Target: a protein-L-isoaspartate O-methyltransferase from Alphaproteobacteria, possibly only one domain of it. Enzymes of this family help repair proteins damaged at aspartate and asparagine. The binder is a nanobody, and both chains are numbered sequentially as shown.

Target sequence: MDYDFQRKNMVDCQLKPNKVVDEKIIEAFLNVPREIFVNKNKISQSYIDDTLNLNKNRYLINPMIIAKMIQALNIKENHTILTLGSGIGYTSIILSHLCNTVIGIESIKSFYDFSSDILAQLDVNNVVIIKEKIENGYPDQQPYDSIIIEGGVNKVPLEILNQLSENGSLVAIEIDKNNIGKAVLYNNHKSGLIKNYLFDAYIPLFDGFKNKVLFEL

Starting nanobody, the first parent: EVQLLESGGGLVQAGDSLRLSCAASGRSFSRAAMGWFRQAPGKEREFVAAIRGISGSTYYADSVKGRFTISRDNAKNTVYLQMNSLKPEDTAIYYCAADGGIVSLDVDPADSYDYWGQGTQVTVSS

Predicted structure:
């Protein structure tokens, strides 16, 4: 069980071949031990090229998918970043190597508690995980230079997009009615919101972001 | 050598209270999750309560919520289980458990814990 070797292989065989080339992003993924974010009975699966189901509608996102989402945000050292559905804190800690401040929103007590312990264990000082509902974003400390949603959505709510700073960006995986997923980037441009397709990707829907028409019928 | 030593068990009447202690030695467990499990005769070992090391968050089995309280004293490297309103069905051997280093996502599976005590008997008569 040489997890340092497996982590290097994740970078060399999953990230770099899929055009994750930003040196700061690559170094961040090398510095964060993915294996400490999974249960001991699944630890051998820590570096598989797939999304791990953490139960409770939370996911440890496929390394290539989350790395490409992060690279698309073009994060700067002075940026403040919001993550929604932060789960176990893996993505938040990756982001902490790239920016000034990460604010993560997690509604599930067990994941909030775990992430609090992990942040302390790893001595991460620029991440704050807040126990709140994820579907409203976090208006109390808006605006954000970047927002990342760590699960699938049918449509990103306008109220979350409105929490972006001028020239801020949001990345998400949007799932259509046929369960086809696409990573999309929203930019809060001076002239209005601009939405761009990035790549095909699938992550199961977060419960709080499902189509409201289906729940009202 | 890591050792977990439970104490405080005994025979009590239904409705009584009892406090279990688990003294850990050989290393500090101040940052580790610690927990209590119990096993009645002829039954599988079951989760009772756990406390995370750094956050201090507590978790309880449904059968003991509101009656049992887990706590820890890091200066003494000790975890406690305060058991109030005891019932005959609480009769079991109670085991202390500690996480060996990797923070576990779930604290209720027995396989989340690397170290185990020898157990202390709690008997609740009606």
């Amino acid at each position: 069980m040489d997890y340092d070797f497996q982590r290097k292989n994740m970078v060399d065989c999953q990230l770099k071949p899929n055009k994750v080339v930003d040196e700061k992003i690559i170094e961040a993924f090398l510095n964060v031990p993915r294996e400490i974010f999974v249960n001991k009975n699944k630890i051998s699966q820590s570096y598989i090229d797939d999304t791990l189901n953490l139960n409770k509608n939370r996911y440890l996102i496929n390394p290539m998918i989350i790395a490409k989402m992060i690279q698309a945000l073009n994060i700067k050292e002075n940026h403040t970043i919001l993550t929604l559905g932060s789960g176990i804190g893996y993505t938040s800690i990756i982001l902490s190597h790239l920016c000034n401040t990460v604010i993560g929103i997690e509604s599930i007590k067990s994941f909030y508690d775990f992430s609090s312990d992990i942040l302390a264990q790893l001595d991460v000082n620029n991440v704050v995980i807040i126990k709140e509902k994820i579907e409203n974003g976090y208006p109390d400390q808006q605006p954000y230079d970047s927002i990342i949603i760590e699960g699938g959505v049918n449509k990103v709510p306008l109220e979350i997009l409105n929490q972006l700073s001028e020239n801020g960006s949001l990345v998400a995986i949007e799932i259509d009615k046929n369960n086809i997923g696409k990573a999309v980037l929203y930019n809060n441009h001076k002239s209005g919101l601009i939405k761009n397709y990035l790549f095909d990707a699938y992550i199961p829907l977060f419960d709080g972001f499902k189509n409201k028409v289906l729940f009202e019928l | 050598e890591v050792q977990l030593l439970e104490s405080g068990g005994g025979l009590v009447q239904a409705g009584d209270s009892l406090r279990l202690s688990c003294a850990a030695s050989g290393r500090s467990f101040s940052r580790a999750a610690m927990g209590w499990f119990r096993q009645a005769p002829g039954k599988e070992r079951e989760f009772v309560a756990a406390i995370r090391g750094i956050s201090g968050s507590t978790y309880y089995a449904d059968s003991v919520k509101g009656r049992f309280t887990i706590s820890r004293d890091n200066a003494k490297n000790t975890v406690y289980l305060q058991m109030n309103s005891l019932k005959p069905e609480d009769t079991a051997i109670y085991y202390c458990a500690a996480d060996g280093g990797i923070v576990s996502l779930d604290v209720d599976p027995a396989d989340s814990y690397d170290y185990w005590g020898q157990g202390t008997q709690v008997t609740v008569s009606s």

The site is mostly one helical stretch of the target, K109 to Q121, with the loop residues V38, N39, K40 and I88 beside it. It mixes greasy surface (F111, F114, I118) with acid (D113, D117) and a base (K40). In the parent, CDR2 lies along D113 and D117, while CDR3 reaches F114, N39 and K40. Structures and effects alike are computed, not measured: each verdict below rests on how a structure prediction model scores the interface.

Round 1 tries G53->F + Y59->F, both in CDR2. G53 only grazes the target's D117; Y59 hydrogen-bonds to D113 and lies against it. From what the model says, G53->F + Y59->F likely diminishes binding. The parent stays. The model settles on no clear placement, so the new contacts can't be read. F53 puts a large ring where there was no side chain, which may be hard to fit, but the two edits aren't separated.

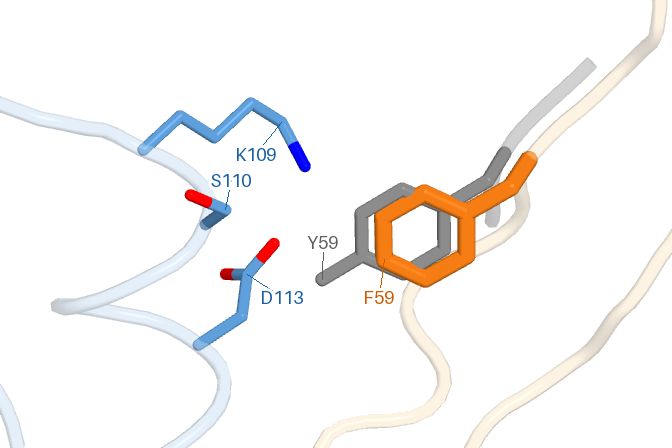
Y59->F beside target residues K109, S110 and D113, with the old side chain gray, the new one orange and the target's residues blue. Dashes in these pictures mark polar contacts in a single prediction; the text follows the consensus of the predictions, so the two can differ.

Round 2 tries S28->D in CDR1 with D106->S + P109->L in CDR3. D106 hydrogen-bonds to the target's N39 through both backbone and side chain; S28 and P109 have no lasting contact. S28->D + D106->S + P109->L appears beneficial to binding in the model, and all three edits carry forward. S106 keeps both bonds to N39, and L109 just reaches N39. Nearby, V103 gains contact with Q121, including a backbone hydrogen bond, while R52 loses its salt bridge with D117. The V103 gains may matter, but no single edit earns the credit.

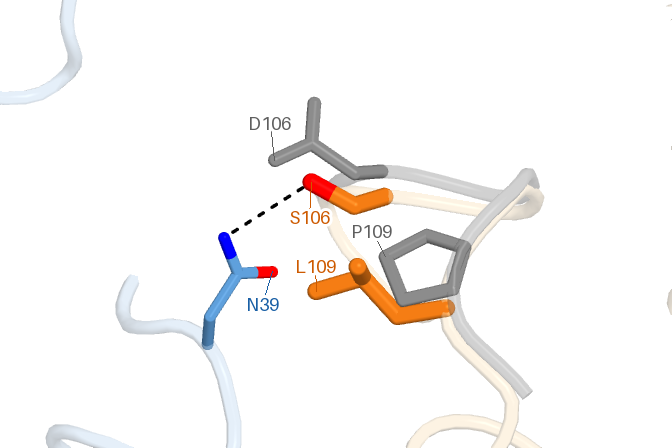
D106->S and P109->L beside target residue N39.

Round 3 tries R31->T in CDR1 with S104->T + S106->D in CDR3, the last restoring the original residue. R31's side chain hydrogen-bonds to the backbone of the target's A120, S104 brushes F114, and S106 holds N39 by backbone and side chain. The R31->T + S104->T + S106->D variant is predicted to lose affinity for the target. The parent stays. T31 has no lasting contact, T104 still brushes F114, and D106 keeps only its side-chain bond to N39. D99 regains a salt bridge with K40, evidently not enough to compensate. The missing backbone bond at 106 may contribute.

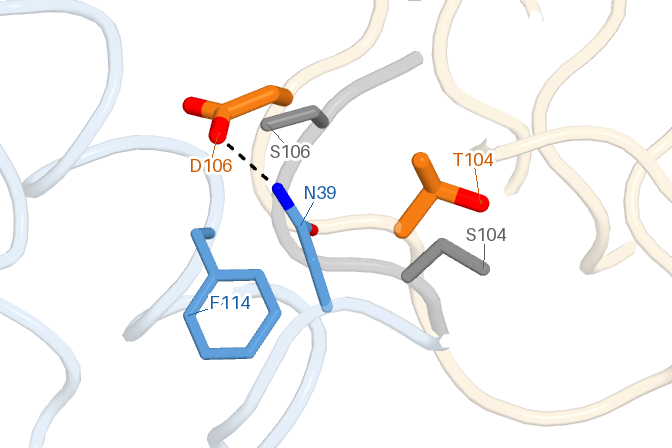
S106->D and S104->T beside target residues N39 and F114.

Round 4 tries Y59->R in CDR2 + L109->G in CDR3. Y59 bonds to and lies against the target's D113; L109 lightly meets N39. From what the model says, Y59->R + L109->G likely diminishes binding, and by a large margin. The parent stays. No reliable placement emerges. Glycine leaves no side chain to meet N39, a possible factor, but the pair can't be split here.

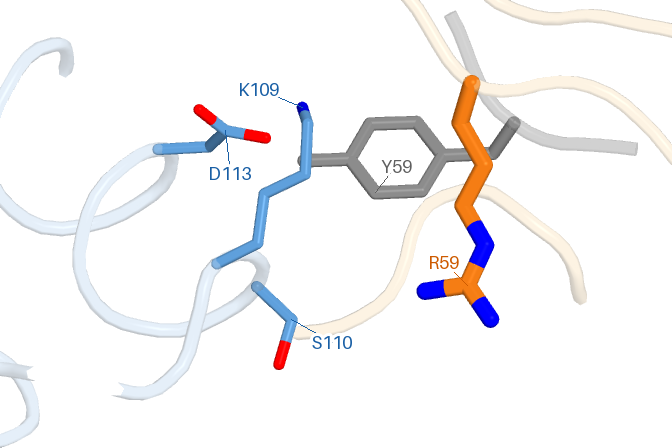
Y59->R beside target residues K109, S110 and D113.

Round 5 tries G101->Q + L105->W in CDR3. G101 makes a backbone hydrogen bond to the target's Q121; L105 sits among N39, I88, F111 and F114. G101->Q + L105->W appears detrimental to binding in the model. The parent stays, and the placement is again uncertain. Tryptophan is greasy enough for this spot but much larger than leucine, so crowding is a fair guess.

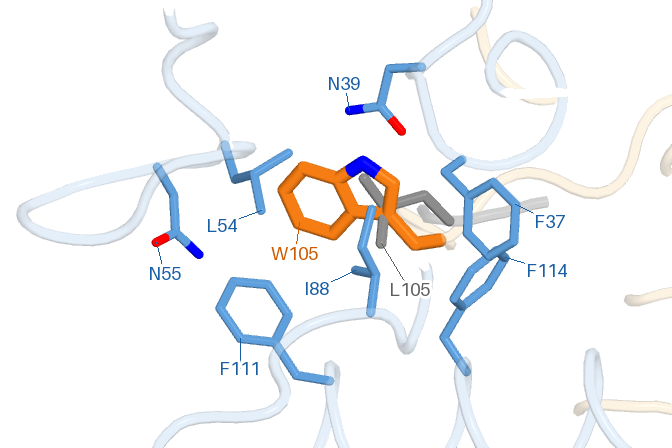
L105->W beside target residues F37, N39, L54, N55, I88, F111 and F114.

Round 6 tries Y59->N in CDR2 with L105->Y + L109->Y in CDR3. The old residues are the same tyrosine at D113, the leucine among N39, I88, F111 and F114, and the leucine near N39. The Y59->N + L105->Y + L109->Y variant is predicted to lose much of its affinity for the target. The parent stays. The model can't place the new side chains with confidence. At 105, tyrosine is bulkier than leucine and brings a polar hydroxyl to a largely greasy spot, a plausible part of the loss.

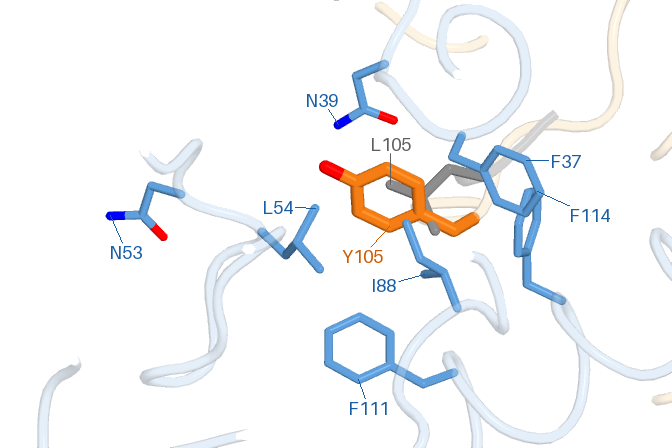
L105->Y beside target residues F37, N39, N53, L54, I88, F111 and F114.

Round 7 tries S57->A in CDR2 + S104->R in CDR3. S57 hydrogen-bonds to the target's D113 and rests against it; S104 brushes F114. From what the model says, S57->A + S104->R likely enhances binding, by a large margin. Both edits carry forward. A57 gives up the hydrogen bond but still rests against D113. R104 lies along K40 despite their like charges, so its long chain may help by contact rather than by charge. L109 now sits firmly against N39, and D111 gains a backbone hydrogen bond to K40. The shares of the two edits remain unknown.

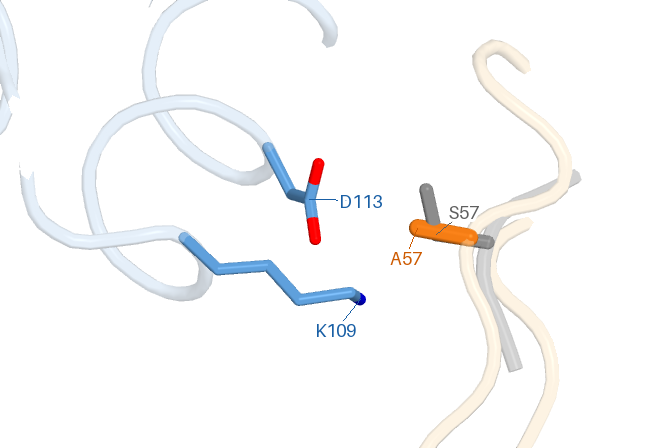
S57->A beside target residues K109 and D113.

Round 8 tries A57->R in CDR2 + S106->Q in CDR3. A57 rests against the target's D113; S106 holds N39 by backbone and side chain. A57->R + S106->Q appears strongly detrimental to binding in the model. The parent stays, with no dependable placement to inspect. Arginine's charge should suit D113, so its size is the likelier problem at 57, though Q106 may share the blame.

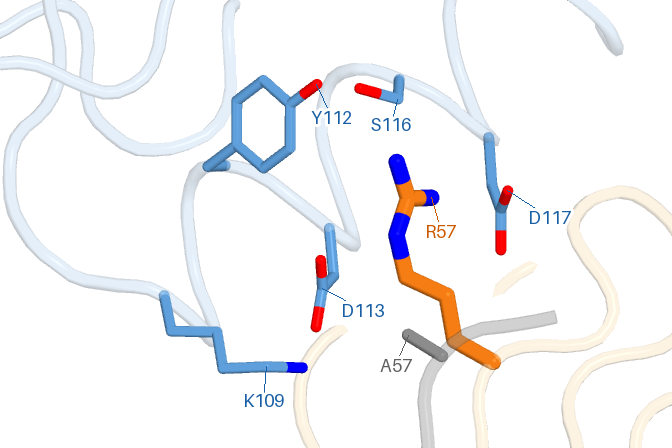
A57->R beside target residues K109, Y112, D113, S116 and D117.

Round 9 tries I54->L + S55->D in CDR2 with D111->N in CDR3. I54 lies against the target's D117 and A120, S55 bonds to D117 through backbone and side chain, and D111 meets K40, with a backbone bond there too. The I54->L + S55->D + D111->N variant is predicted to lose much of its affinity for the target. The parent stays, and the new pose is unclear. D55 would set one acid against another at D117, a likely source of repulsion, though three edits change at once.

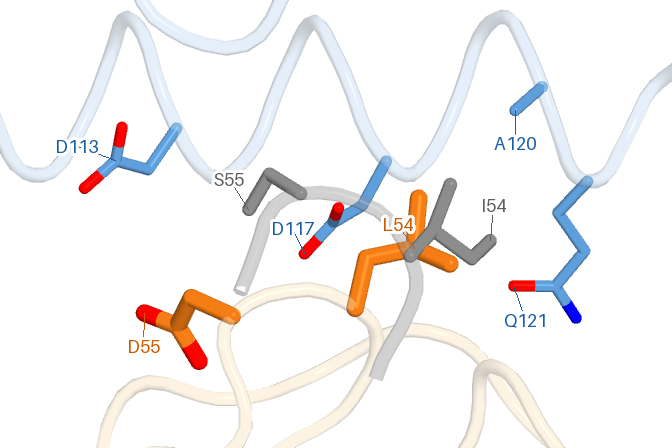
I54->L and S55->D beside target residues D113, D117, A120 and Q121.

Round 10 tries S55->A in CDR2 with S106->A + D111->L in CDR3. S55 bonds to the target's D117, S106 to N39, and D111 to K40, as before. From what the model says, S55->A + S106->A + D111->L likely diminishes binding, and strongly. The parent stays, and again no pose can be trusted. Alanine at 55 has no side-chain group to hydrogen-bond with D117, which may explain part of the drop.

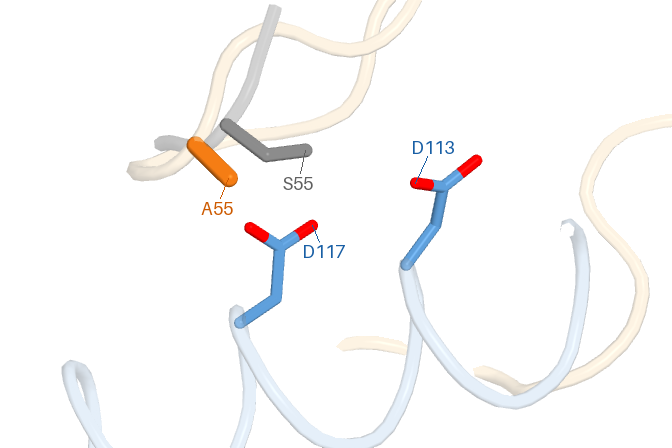
S55->A beside target residues D113 and D117.

Round 11 tries V103->I alone, in CDR3. V103 nestles against the target's F114, D117, I118 and Q121, with a backbone hydrogen bond to Q121. V103->I appears strongly detrimental to binding in the model, and here the effect belongs to one edit. The parent stays. I103 loses I118 and the backbone bond; L105 and L109 lose their contact with N39, though L105 gains a backbone bond there, and D111 loses its bond to K40. The extra carbon probably shifts the loop.

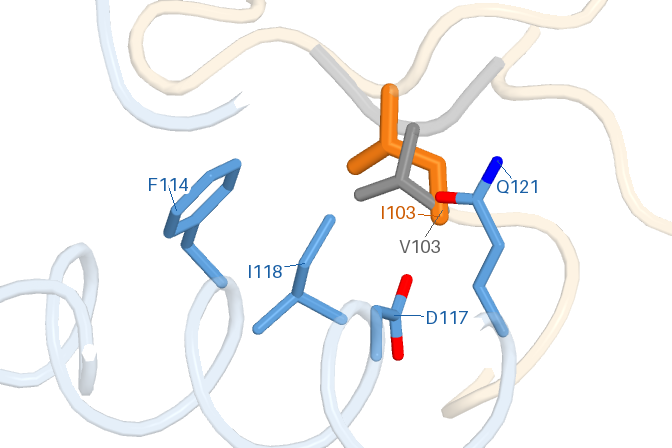
V103->I beside target residues F114, D117, I118 and Q121.

Round 12 tries Y59->R in CDR2 with V103->A + S106->G in CDR3. Y59 touches the target's S110 and D113 and bonds to the latter; V103 and S106 hold their places at F114 to Q121 and at N39. The Y59->R + V103->A + S106->G variant is predicted to keep roughly the affinity of the parent, which stays. R59 finds no lasting contact. A103 keeps F114 and the backbone bond to Q121, and G106 keeps its backbone bond to N39. I54 gains a backbone bond to D117, while G101, L105 and D111 each lose a contact. Those surviving backbone bonds may cushion the lost side chains.

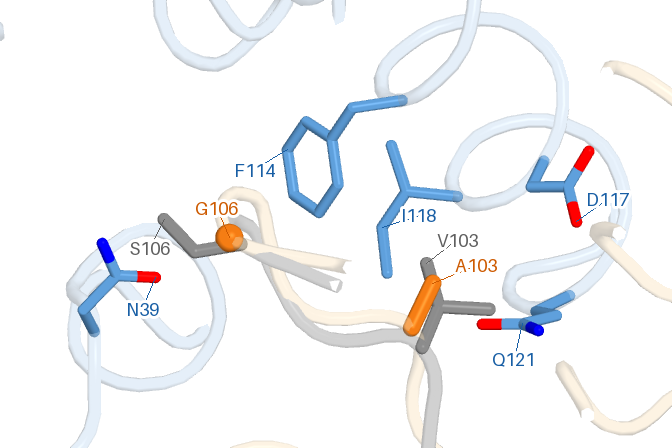
V103->A and S106->G beside target residues N39, F114, D117, I118 and Q121.

Round 13 tries R104->S + S106->N in CDR3. R104 lies along the target's K40; S106 bonds to N39 by backbone and side chain. From what the model says, R104->S + S106->N likely diminishes binding, by a large margin. The parent stays. S104 only skims K40 and F114. N106 touches N39 and keeps a side-chain bond, but loses the backbone one. G101, L109 and D111 also lose contacts, while S112 gains a backbone bond to K40. Serine's shorter reach at 104 is one likely factor.

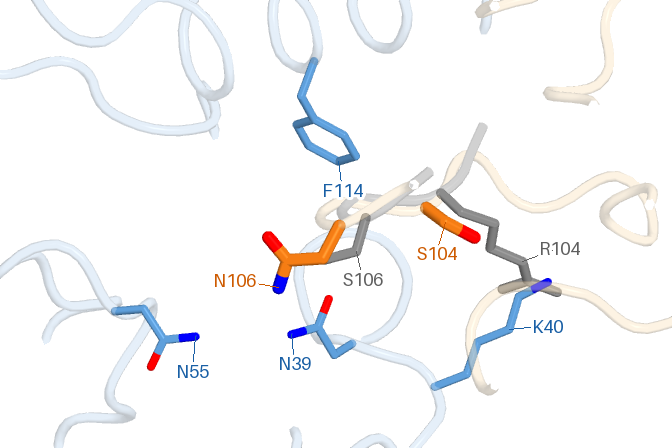
R104->S and S106->N beside target residues N39, K40, N55 and F114.

Round 14 tries T58->Y in CDR2 with L105->W + L109->Q in CDR3. T58 makes a backbone hydrogen bond to the target's K109, L105 fills the spot among N39, I88, F111 and F114, and L109 sits against N39. T58->Y + L105->W + L109->Q appears strongly detrimental to binding in the model. The parent stays, with no settled pose. Tryptophan's bulk at 105 is again a suspect, not a proven cause.

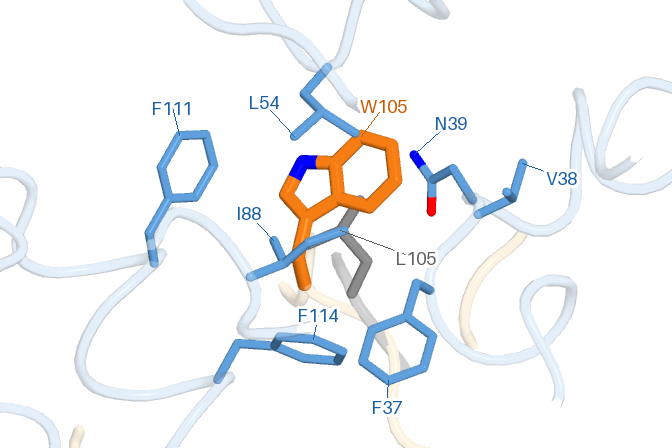
L105->W beside target residues F37, V38, N39, L54, I88, F111 and F114.

Round 15 tries I102->Q alone, in CDR3. I102 just skims the target's Q121. The I102->Q variant is predicted to gain affinity for the target, and the edit carries forward. Q102 hydrogen-bonds to Q121 and rests against I36. R31 loses its bond to the A120 backbone and G101 its backbone bond to Q121, so the gain comes at a price. An amide suits a polar partner like Q121 better than a greasy side chain does, a likely reason.

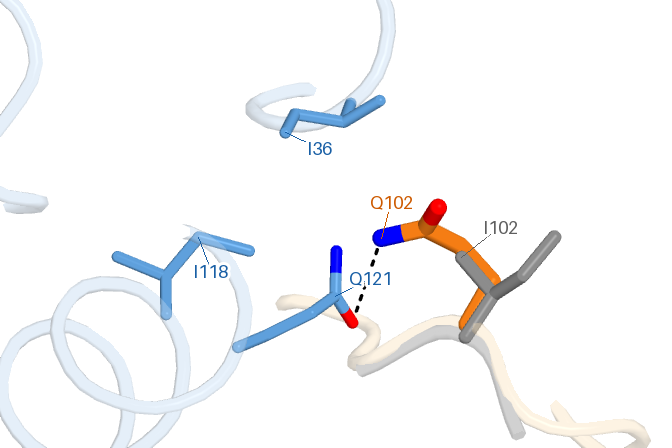
I102->Q beside target residues I36, I118 and Q121.

The last parent is the overall best, predicted to be far better than the start. It carries S28->D, S57->A, I102->Q, S104->R, D106->S and P109->L: EVQLLESGGGLVQAGDSLRLSCAASGRDFSRAAMGWFRQAPGKEREFVAAIRGISGATYYADSVKGRFTISRDNAKNTVYLQMNSLKPEDTAIYYCAADGGQVRLSVDLADSYDYWGQGTQVTVSS

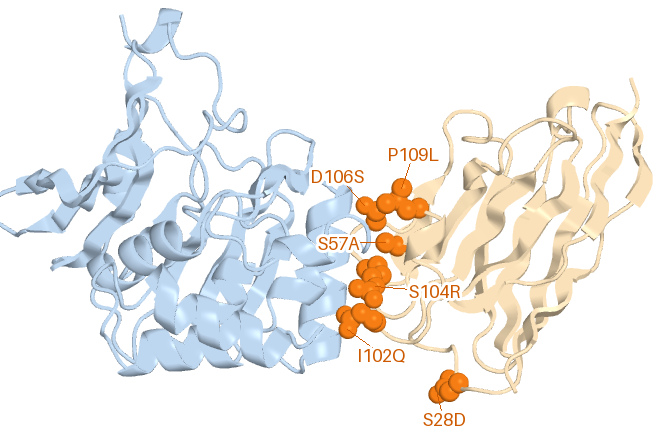
The whole final complex, target pale blue and binder pale orange, with the side chains that differ from the start as orange spheres.

What the predictions favor is a close fit along the target's helix, with polar contacts at its edges. Position 103 carries the clearest warning: valine suits F114 and I118, and one extra carbon costs a lot, whereas alanine is tolerated in company. Position 102 favors a polar side chain that can bond to Q121. Position 105 favors leucine among I88, F111 and F114; every larger aromatic tried there coincides with a loss, though never alone. In CDR2, a small residue at 57 seems to suit D113, and serine at 55 looks worth keeping for D117, where an added acid is best avoided. At 106, serine bonds well to N39, and glycine is tolerated while the backbone bond holds. Arginine at 104 and leucine at 109 seem helpful beside K40 and N39, but neither is tested alone. Y59 touches D113, yet its importance is unsettled, since arginine there accompanies both a large loss and no real change.